# Nanobody substitutions against a Linum tenue S-protein homolog

The target is an S-protein homolog from Linum tenue, or possibly one domain of it.

Target sequence: MGKQTTTTTTTIGSSPAAVEKVVEDGPPKPTRVTITNGLTSQLTVHCKSKDDDLGTKVLPNNASFSWHFTPSVFWNTLFFCSFDWEGNTGGLKRFDIYVEKRDLLRCLDCNWLINQSGPCLYNKEAKAYDKCYSFRS

Starting nanobody, numbered sequentially and not by an antibody scheme: QVQLVESGGGLVQAGGSLRLSCAASGSVSSIFSMGWYRQAPGKQRDFLAVIRLDGTTYYADSVKGRFTISRDNAKNTAYLQMNSLKVEDTAVYYCAANLDEYDPRLYWGQGTQVTVSS

Predicted starting complex, target first:
Amino acid sequence: MGKQTTTTTTTIGSSPAAVEKVVEDGPPKPTRVTITNGLTSQLTVHCKSKDDDLGTKVLPNNASFSWHFTPSVFWNTLFFCSFDWEGNTGGLKRFDIYVEKRDLLRCLDCNWLINQSGPCLYNKEAKAYDKCYSFRS
Amino acid sequence: QVQLVESGGGLVQAGGSLRLSCAASGSVSSIFSMGWYRQAPGKQRDFLAVIRLDGTTYYADSVKGRFTISRDNAKNTAYLQMNSLKVEDTAVYYCAANLDEYDPRLYWGQGTQVTVSS
């Protein structure tokens, strides 16, 4: 009954800018997460939550993979991903791509660009991927 | 194993109030969230309210201002205070609980009937 619904989409080319949403007290709003390959080589990405396995995706340069869900008021939503690419060293790269406590109030369209050094979240005000994180090995 | 038992339902006149209780029992040390849904005959089960362990609450728009959710963590019990009841509030009211913050599962009570007469 409170289980989130997940749908996946893969696109190649430019990503649309995230639409800013007003943060309000109320039922959770639909949320979209998009991962774009910022590498010059193919990116292999595998994302899951405890409930959903989104499957392995192989993204060419600048291609995107996205899914949507509605966060639950009863629990905290967590999606986590692994990343690999040609030339990657130090083993499989990992990052918690959606952490409700971190992300709920900052994006309803959460657009991530994956670089060699880590994932960067799109900042609508700056019109840039300027919120960058390190991978976890 | 957790069991959820609702109480406090019954017959009430429009404009009246009721307080529902949901007591959780079994081998539970804590419950992350507890909340309420209702289901009128022939309709889908509708979300009403939830309260999290840290006191954070969310309400459906249809009941905001009339219903208040609270909890007593020592008793593993949630309460739904329902004021200004209307005939359209007539339904079976279900308690729901999530035990683990990152495990997206709900446990359900058996339901308690609330009937609001005009």
């Amino acid at each position: 009954m409170g289980k989130q619904t997940t749908t996946t989409t893969t696109t190649i080319g430019s990503s649309p800018a995230a639409v800013e949403k007003v943060v309000e007290d109320g039922p959770p709003k639909p949320t979209r997460v998009t991962i774009t390959n910022g590498l010059t080589s193919q990116l292999t990405v595998h994302c899951k939550s405890k409930d959903d396995d989104l499957g392995t995706k192989v993204l060419p340069n600048n291609a995107s993979f996205s899914w949507h869900f509605t966060p639950s008021v009863f629990w905290n939503t967590l999606f986590f991903c692994s990343f690999d690419w040609e030339g990657n060293t130090g083993g499989l790269k990992r990052f918690d791509i959606y952490v409700e406590k971190r992300d709920l109030l900052r994006c309803l369209d959460c657009n991530w660009l994956i670089n060699q050094s880590g994932p960067c979240l799109y900042n609508k005000e700056a019109k840039a991927y300027d919120k960058c994180y390190s991978f976890r090995s | 194993q957790v069991q959820l038992v609702e109480s406090g339902g019954g017959l009430v006149q429009a404009g009246g109030s009721l307080r529902l209780s949901c007591a959780a029992s079994g081998s539970v040390s804590s419950i992350f969230s507890m909340g309420w849904y209702r289901q009128a005959p022939g309709k889908q089960r509708d979300f009403l309210a939830v309260i999290r362990l840290d006191g954070t609450t969310y309400y459906a728009d249809s009941v905001k201002g009339r219903f208040t959710i609270s909890r007593d963590n020592a008793k593993n019990t949630a309460y739904l205070q329902m004021n200004s009841l209307k005939v359209e509030d007539t339904a079976v009211y279900y308690c729901a609980a999530n035990l683990d913050e990152y495990d997206p599962r709900l446990y359900w009570g058996q339901g308690t009937q609330v009937t609001v007469s005009s």

Every structure and outcome here comes from prediction, not from measurement.

## Step 1: Positions 104 and 105

What happens when the binder's CDR3 loop changes from P to S at position 104 and R to K at position 105?

Predicted binding is stronger, and both substitutions enter the parent, the best design so far. P104 rests against target K50, D51 and W75, whereas S104 keeps W75 and hydrogen-bonds to D51 through both side chain and backbone. Position 105 only grazes the target with either residue.

As the pose shifts, binder D100 gains a salt bridge to target K50, binder N98 leaves target W75, and binder E101 loses its salt bridge to target K101. The new hydrogen bonds may help, but neither substitution can be credited alone.

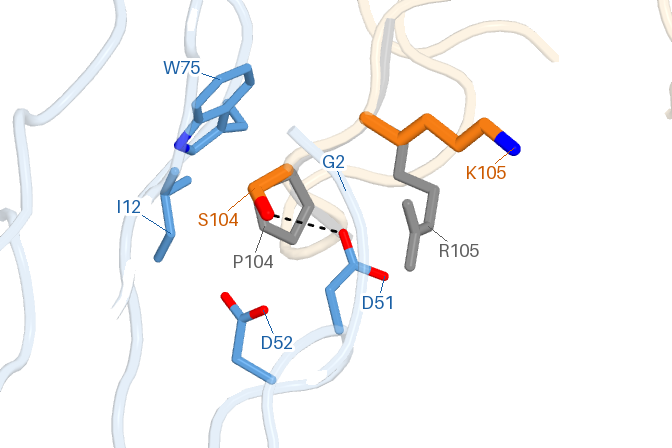
P to S at position 104 and R to K at position 105, with old side chains in gray, new ones in orange, and target residues including D51 and W75 in blue. In every panel, a dashed line is a polar contact in that particular model; the text goes by what most predictions agree on, which may be fewer bonds.

## Step 2: Positions 58 and 102

How does the parent respond to Y to F at position 58 together with Y to I at position 102?

Predicted binding becomes far weaker, so neither is kept. In the parent, Y58 in CDR2 lies against target V73, and Y102 in CDR3 against target N76 and L78. The variant cannot be placed reliably on the target, leaving it unclear whether the missing hydroxyl at 58, the missing ring at 102 or both are responsible.

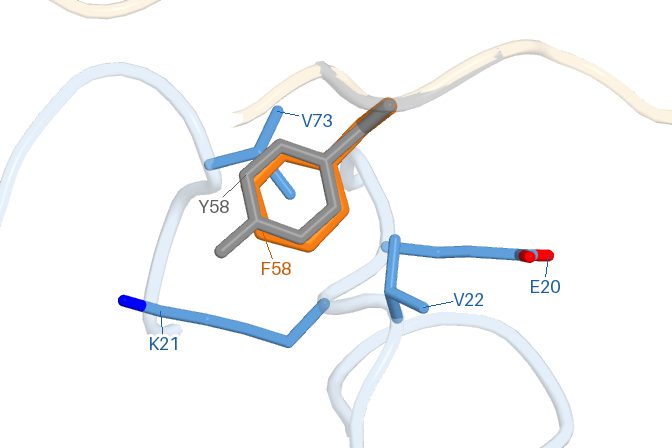
Y to F at position 58, laid onto the parent's pose near target E20, K21, V22 and V73.

## Step 3: Position 98

What is the effect of N to D at position 98?

The variant is predicted to bind far more weakly and is dropped. N98 in CDR3 touches target F74, while the aspartate version has no dependable pose. The two side chains have nearly the same shape, so a likely cost is the negative charge placed beside a nonpolar ring.

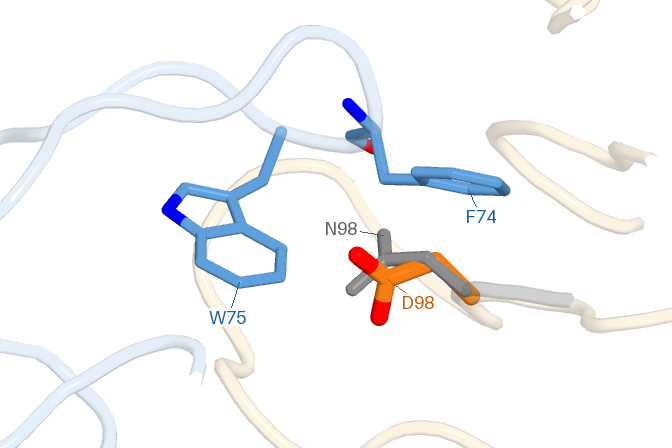
N to D at position 98, laid onto the parent's pose beside target F74 and W75.

## Step 4: Positions 33 and 104

What follows from S to L at position 33 plus S to G at position 104?

Much weaker predicted binding follows, and the parent stands. S33 in CDR1 touches target F74 and hydrogen-bonds to its backbone, while S104 engages target D51 and W75. No trustworthy complex emerges for the variant. Leucine might crowd F74 and glycine might loosen CDR3, but their effects cannot be separated.

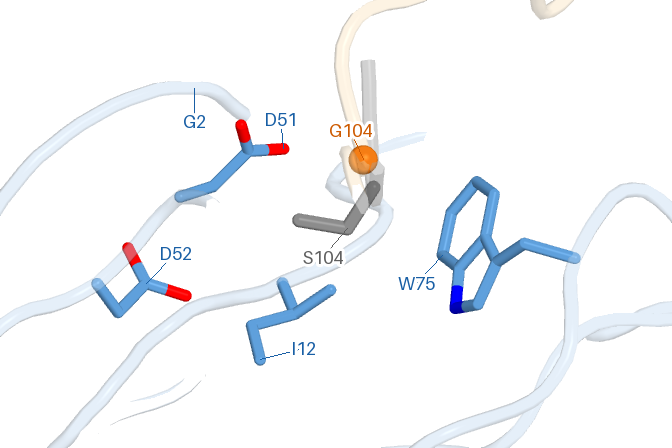
S to G at position 104, laid onto the parent's pose near target D51, D52 and W75.

## Step 5: Position 33

How does S to A at position 33 compare with the parent?

Predicted binding is about the same, and serine stays. In a shifted pose, alanine still touches target F74 but loses the hydrogen bond to its backbone. That bond therefore seems dispensable, and a small side chain may be enough here.

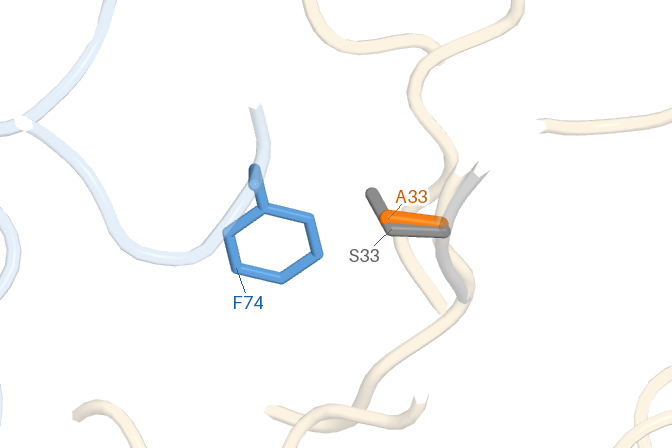
S to A at position 33, beside target F74.

## Step 6: Positions 102 and 106

What comes of pairing Y to E at position 102 with L to W at position 106?

The pair makes predicted binding far weaker and is discarded. In the parent's CDR3, Y102 meets target N76 and L78, and L106 sits against target F74 and W75. The variant's placement is too uncertain to read contacts from. Glutamate may be a poor replacement for a ring next to leucine, tryptophan may be too bulky, or both.

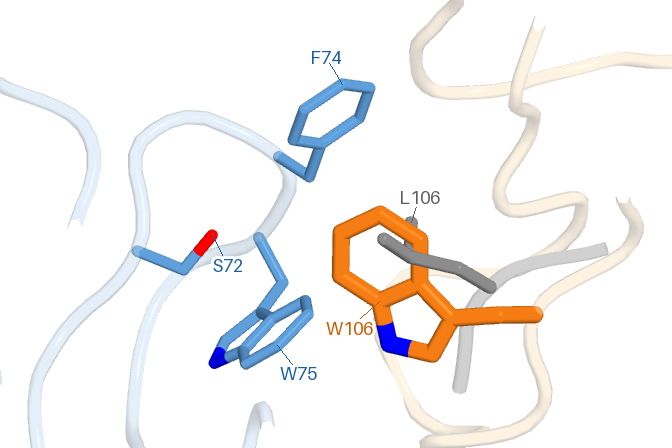
L to W at position 106, laid onto the parent's pose near target S72, F74 and W75.

## Step 7: Position 100

What does D to E at position 100 of the binder do?

It gives stronger predicted binding and joins the parent. D100 in CDR3 touches target K50 and forms a salt bridge with it, yet the longer glutamate makes no consistent contact with the target. The pose shifts, and binder N98 returns to target W75. These contacts do not clearly explain the gain.

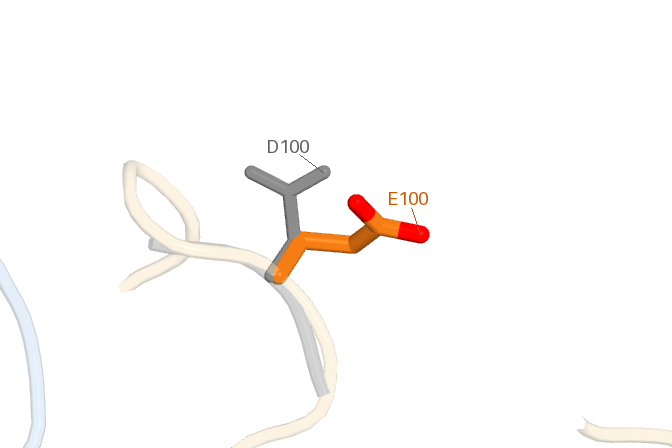
D to E at position 100 of the binder, with no target residue near enough to be drawn.

## Step 8: Position 104

What happens with S to P at position 104, which restores the starting residue?

Predicted binding is essentially unchanged, so the parent keeps serine. Proline gives up the hydrogen bonds to target D51 and instead rests against target K50, D51 and W75. With the shift in pose, binder Y102 reaches target T77, and binder D103 no longer sits close to the like charge of target D51.

Packing and reduced repulsion may offset the lost bonds. The tie also cautions against attributing step 1 to serine alone.

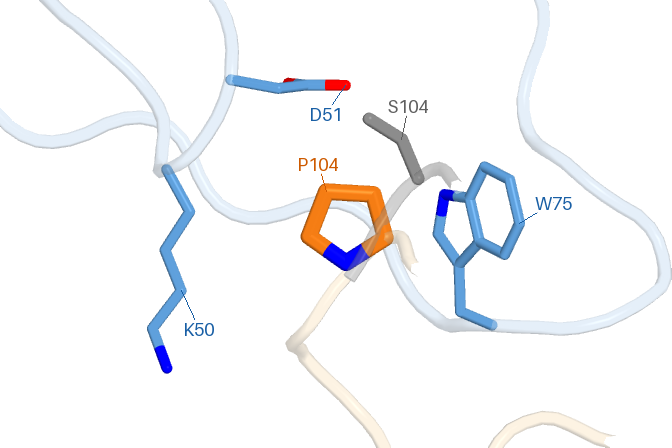
S to P at position 104, beside target K50, D51 and W75.

## Step 9: Positions 52 and 103

How does the binder fare with R to S at position 52 and D to E at position 103?

Its predicted binding is far weaker, and both are rejected. R52 in CDR2 hydrogen-bonds to target N76 and to the backbone of target S72, V73 and W75, and it forms a salt bridge with target E100. The short serine holds none of these.

Binder D103 forms a salt bridge with target K50, whereas E103 only brushes K50 and W75. The pose moves, with binder S104 losing its backbone bond to target D51 and binder Y102 gaining a hydrogen bond to target N76. Losing the arginine's network is a plausible cause, though it is not tested alone.

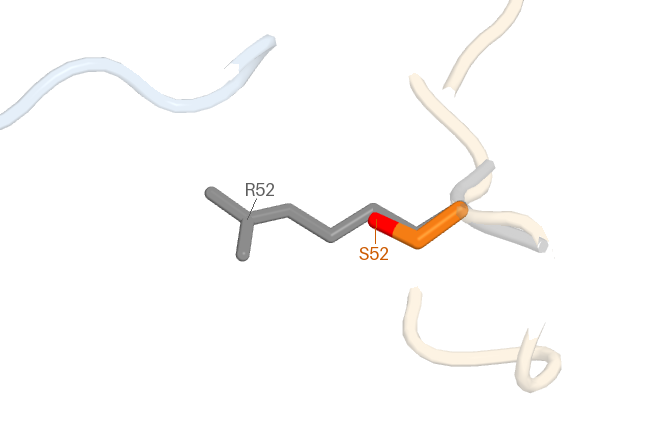
R to S at position 52, with no target residue close enough to appear.

## Step 10: Positions 50 and 106

What results from V to I at position 50 combined with L to I at position 106?

Binding is predicted to be far weaker, and the parent is retained. Position 50 in CDR2 still touches target V73 and F74, while position 106 keeps target F74 and W75 but loses G2. Nearby, binder F47 loses target F74 and binder N98 loses target W75, although binder Y102 gains target T77.

The fit around the target's aromatic pair seems sensitive to shape as well as hydrophobicity, but either substitution could be responsible.

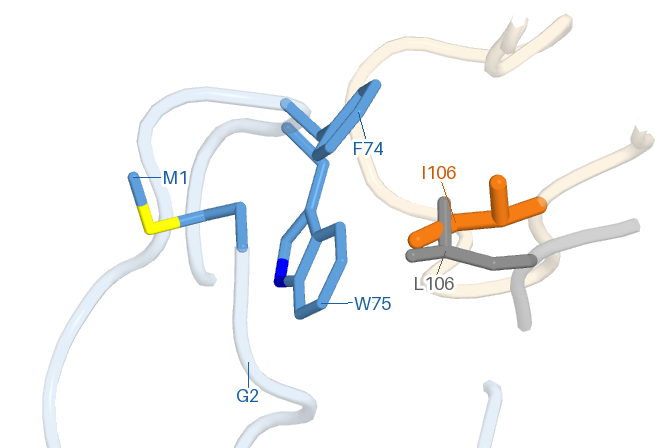
L to I at position 106, near target M1, G2, F74 and W75.

## Step 11: Position 106

How does L to F at position 106 perform on its own?

Predicted binding is weaker, so leucine remains. L106 contacts target G2, F74 and W75, while phenylalanine retains only F74. The pose shifts, and binder D103 loses its salt bridge to target K50. A rigid, flat ring may fit against the two target aromatics less well than leucine does.

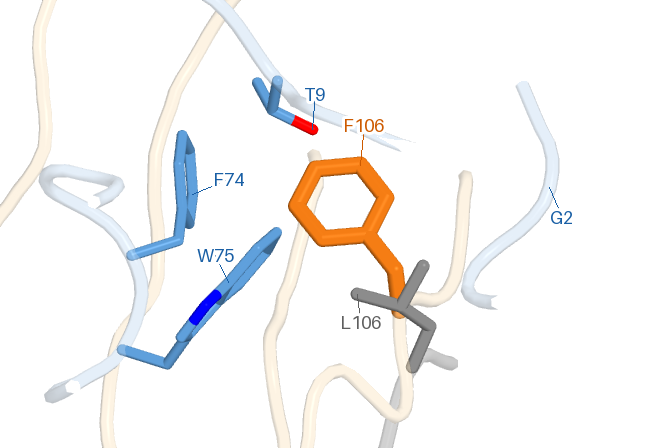
L to F at position 106, near target G2, T9, F74 and W75.

## Step 12: Position 103

What is the result of D to R at position 103?

Predicted binding is stronger, and arginine passes into the parent. D103 pairs with target K50 but also lies near the negative charge of target D51. R103 touches both, hydrogen-bonding to the backbone of K50 and forming a salt bridge with D51. In the shifted pose, binder Y102 gains target K50 and binder N98 loses target W75.

The charge reversal probably helps by turning a repulsion into an attraction while still engaging the lysine through its backbone.

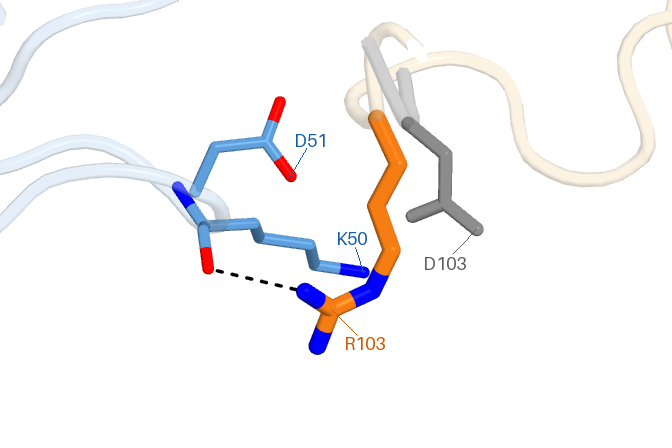
D to R at position 103, beside target K50 and D51.

## Step 13: Positions 59 and 96

Where do Y to K at position 59 and A to F at position 96 lead?

They lead to weaker predicted binding and are not carried forward. Position 59 in CDR2 has no lasting target contact with either residue, and position 96 in CDR3 touches target F74 with both. The pose shifts, so that binder R103 no longer lies against target D51, while binder N98 regains target W75. The larger ring may displace the target, although an indirect effect of the lysine cannot be excluded.

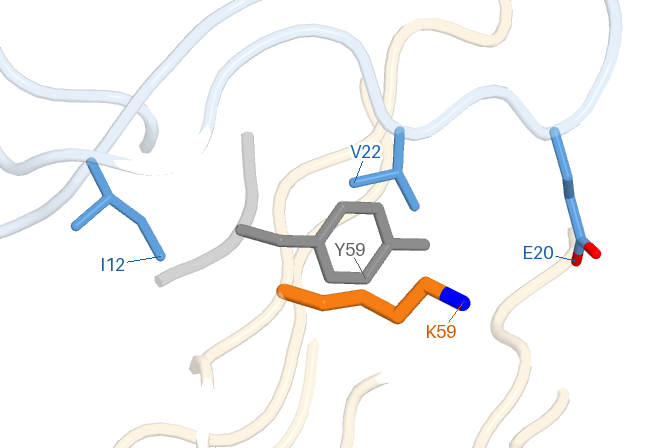
Y to K at position 59, shown with target I12, E20 and V22.

## Step 14: Position 102

What does Y to A at position 102 do to the parent?

Predicted binding turns far weaker, so tyrosine stays. Y102 spans target K50, N76 and L78, and the alanine variant yields no reliable arrangement. This single substitution suggests that the large ring is an important support. Its loss may also have contributed in steps 2 and 6.

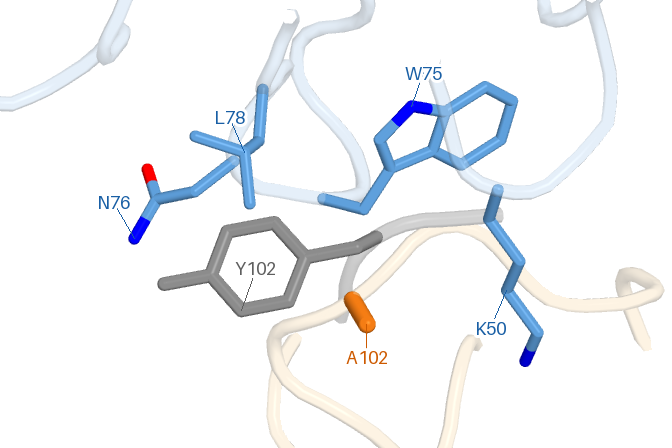
Y to A at position 102, near target K50, W75, N76 and L78.

## Step 15: Position 50

How does V to W at position 50 turn out?

The prediction is for much weaker binding, and valine is kept. Tryptophan touches target V73 and F74 just as valine does, but the pose changes. Binder S33 and A96 lose their packing against target F74, and binder F47 loses target V73. The bulky side chain appears to keep its own contacts at its neighbors' expense.

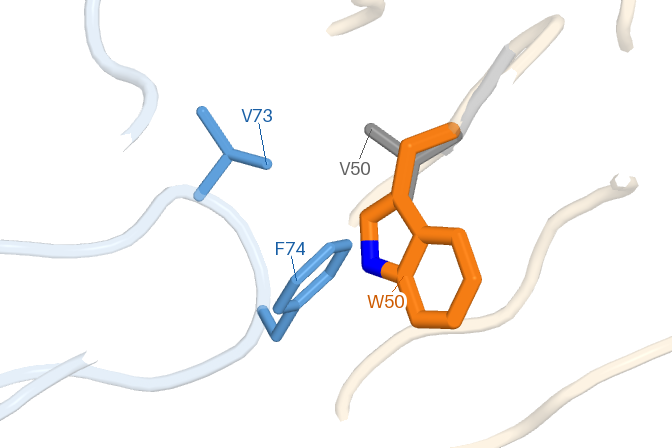
V to W at position 50, beside target V73 and F74.

## The best design and what the target favors

The best design is the parent from step 12, with far stronger predicted binding than the start and a confidently modelled interface. It carries D to E at position 100, D to R at position 103, P to S at position 104 and R to K at position 105.

Final sequence: QVQLVESGGGLVQAGGSLRLSCAASGSVSSIFSMGWYRQAPGKQRDFLAVIRLDGTTYYADSVKGRFTISRDNAKNTAYLQMNSLKVEDTAVYYCAANLEEYRSKLYWGQGTQVTVSS

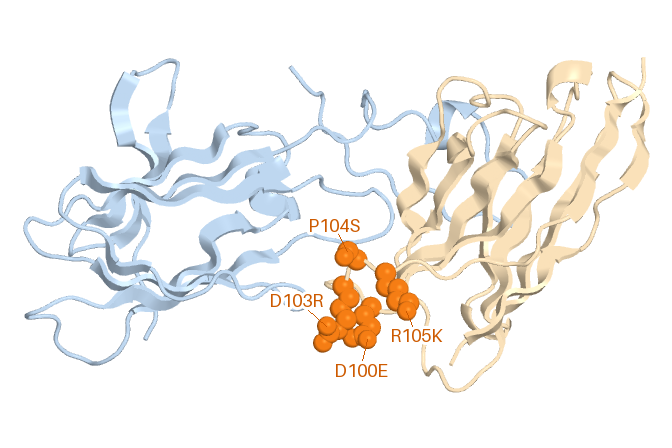
The whole final complex, with the target in pale blue, the binder in pale orange and the side chains that differ from the start as orange spheres.

The predictions favor a close fit around the target loop bearing V73, F74 and W75. Binder F32, S33, Y37, F47, V50, A96, N98 and L106 surround target F74, and binder Y58 helps cover target V73. The preferred side chains are a small one at 33, valine at 50, neutral asparagine at 98 and leucine at 106. Extra bulk at 50 or 106 and a negative charge at 98 are disfavored. Enlarging 33 or 96 also looks risky, though that evidence comes only from paired substitutions.

Around this core, the predictions favor keeping binder R52 bonded to the target loop's backbone and a large ring at 102 against target K50, N76 and L78. Binder E101 also holds target N76, but is never varied. Near target D51, arginine at 103 is preferred to aspartate, while serine and proline serve about equally at 104. Glutamate is favored over aspartate at binder position 100 without an evident contact to explain it. Overall, the predictions favor preserving the fit around target F74 and tuning the polar side chains of CDR3.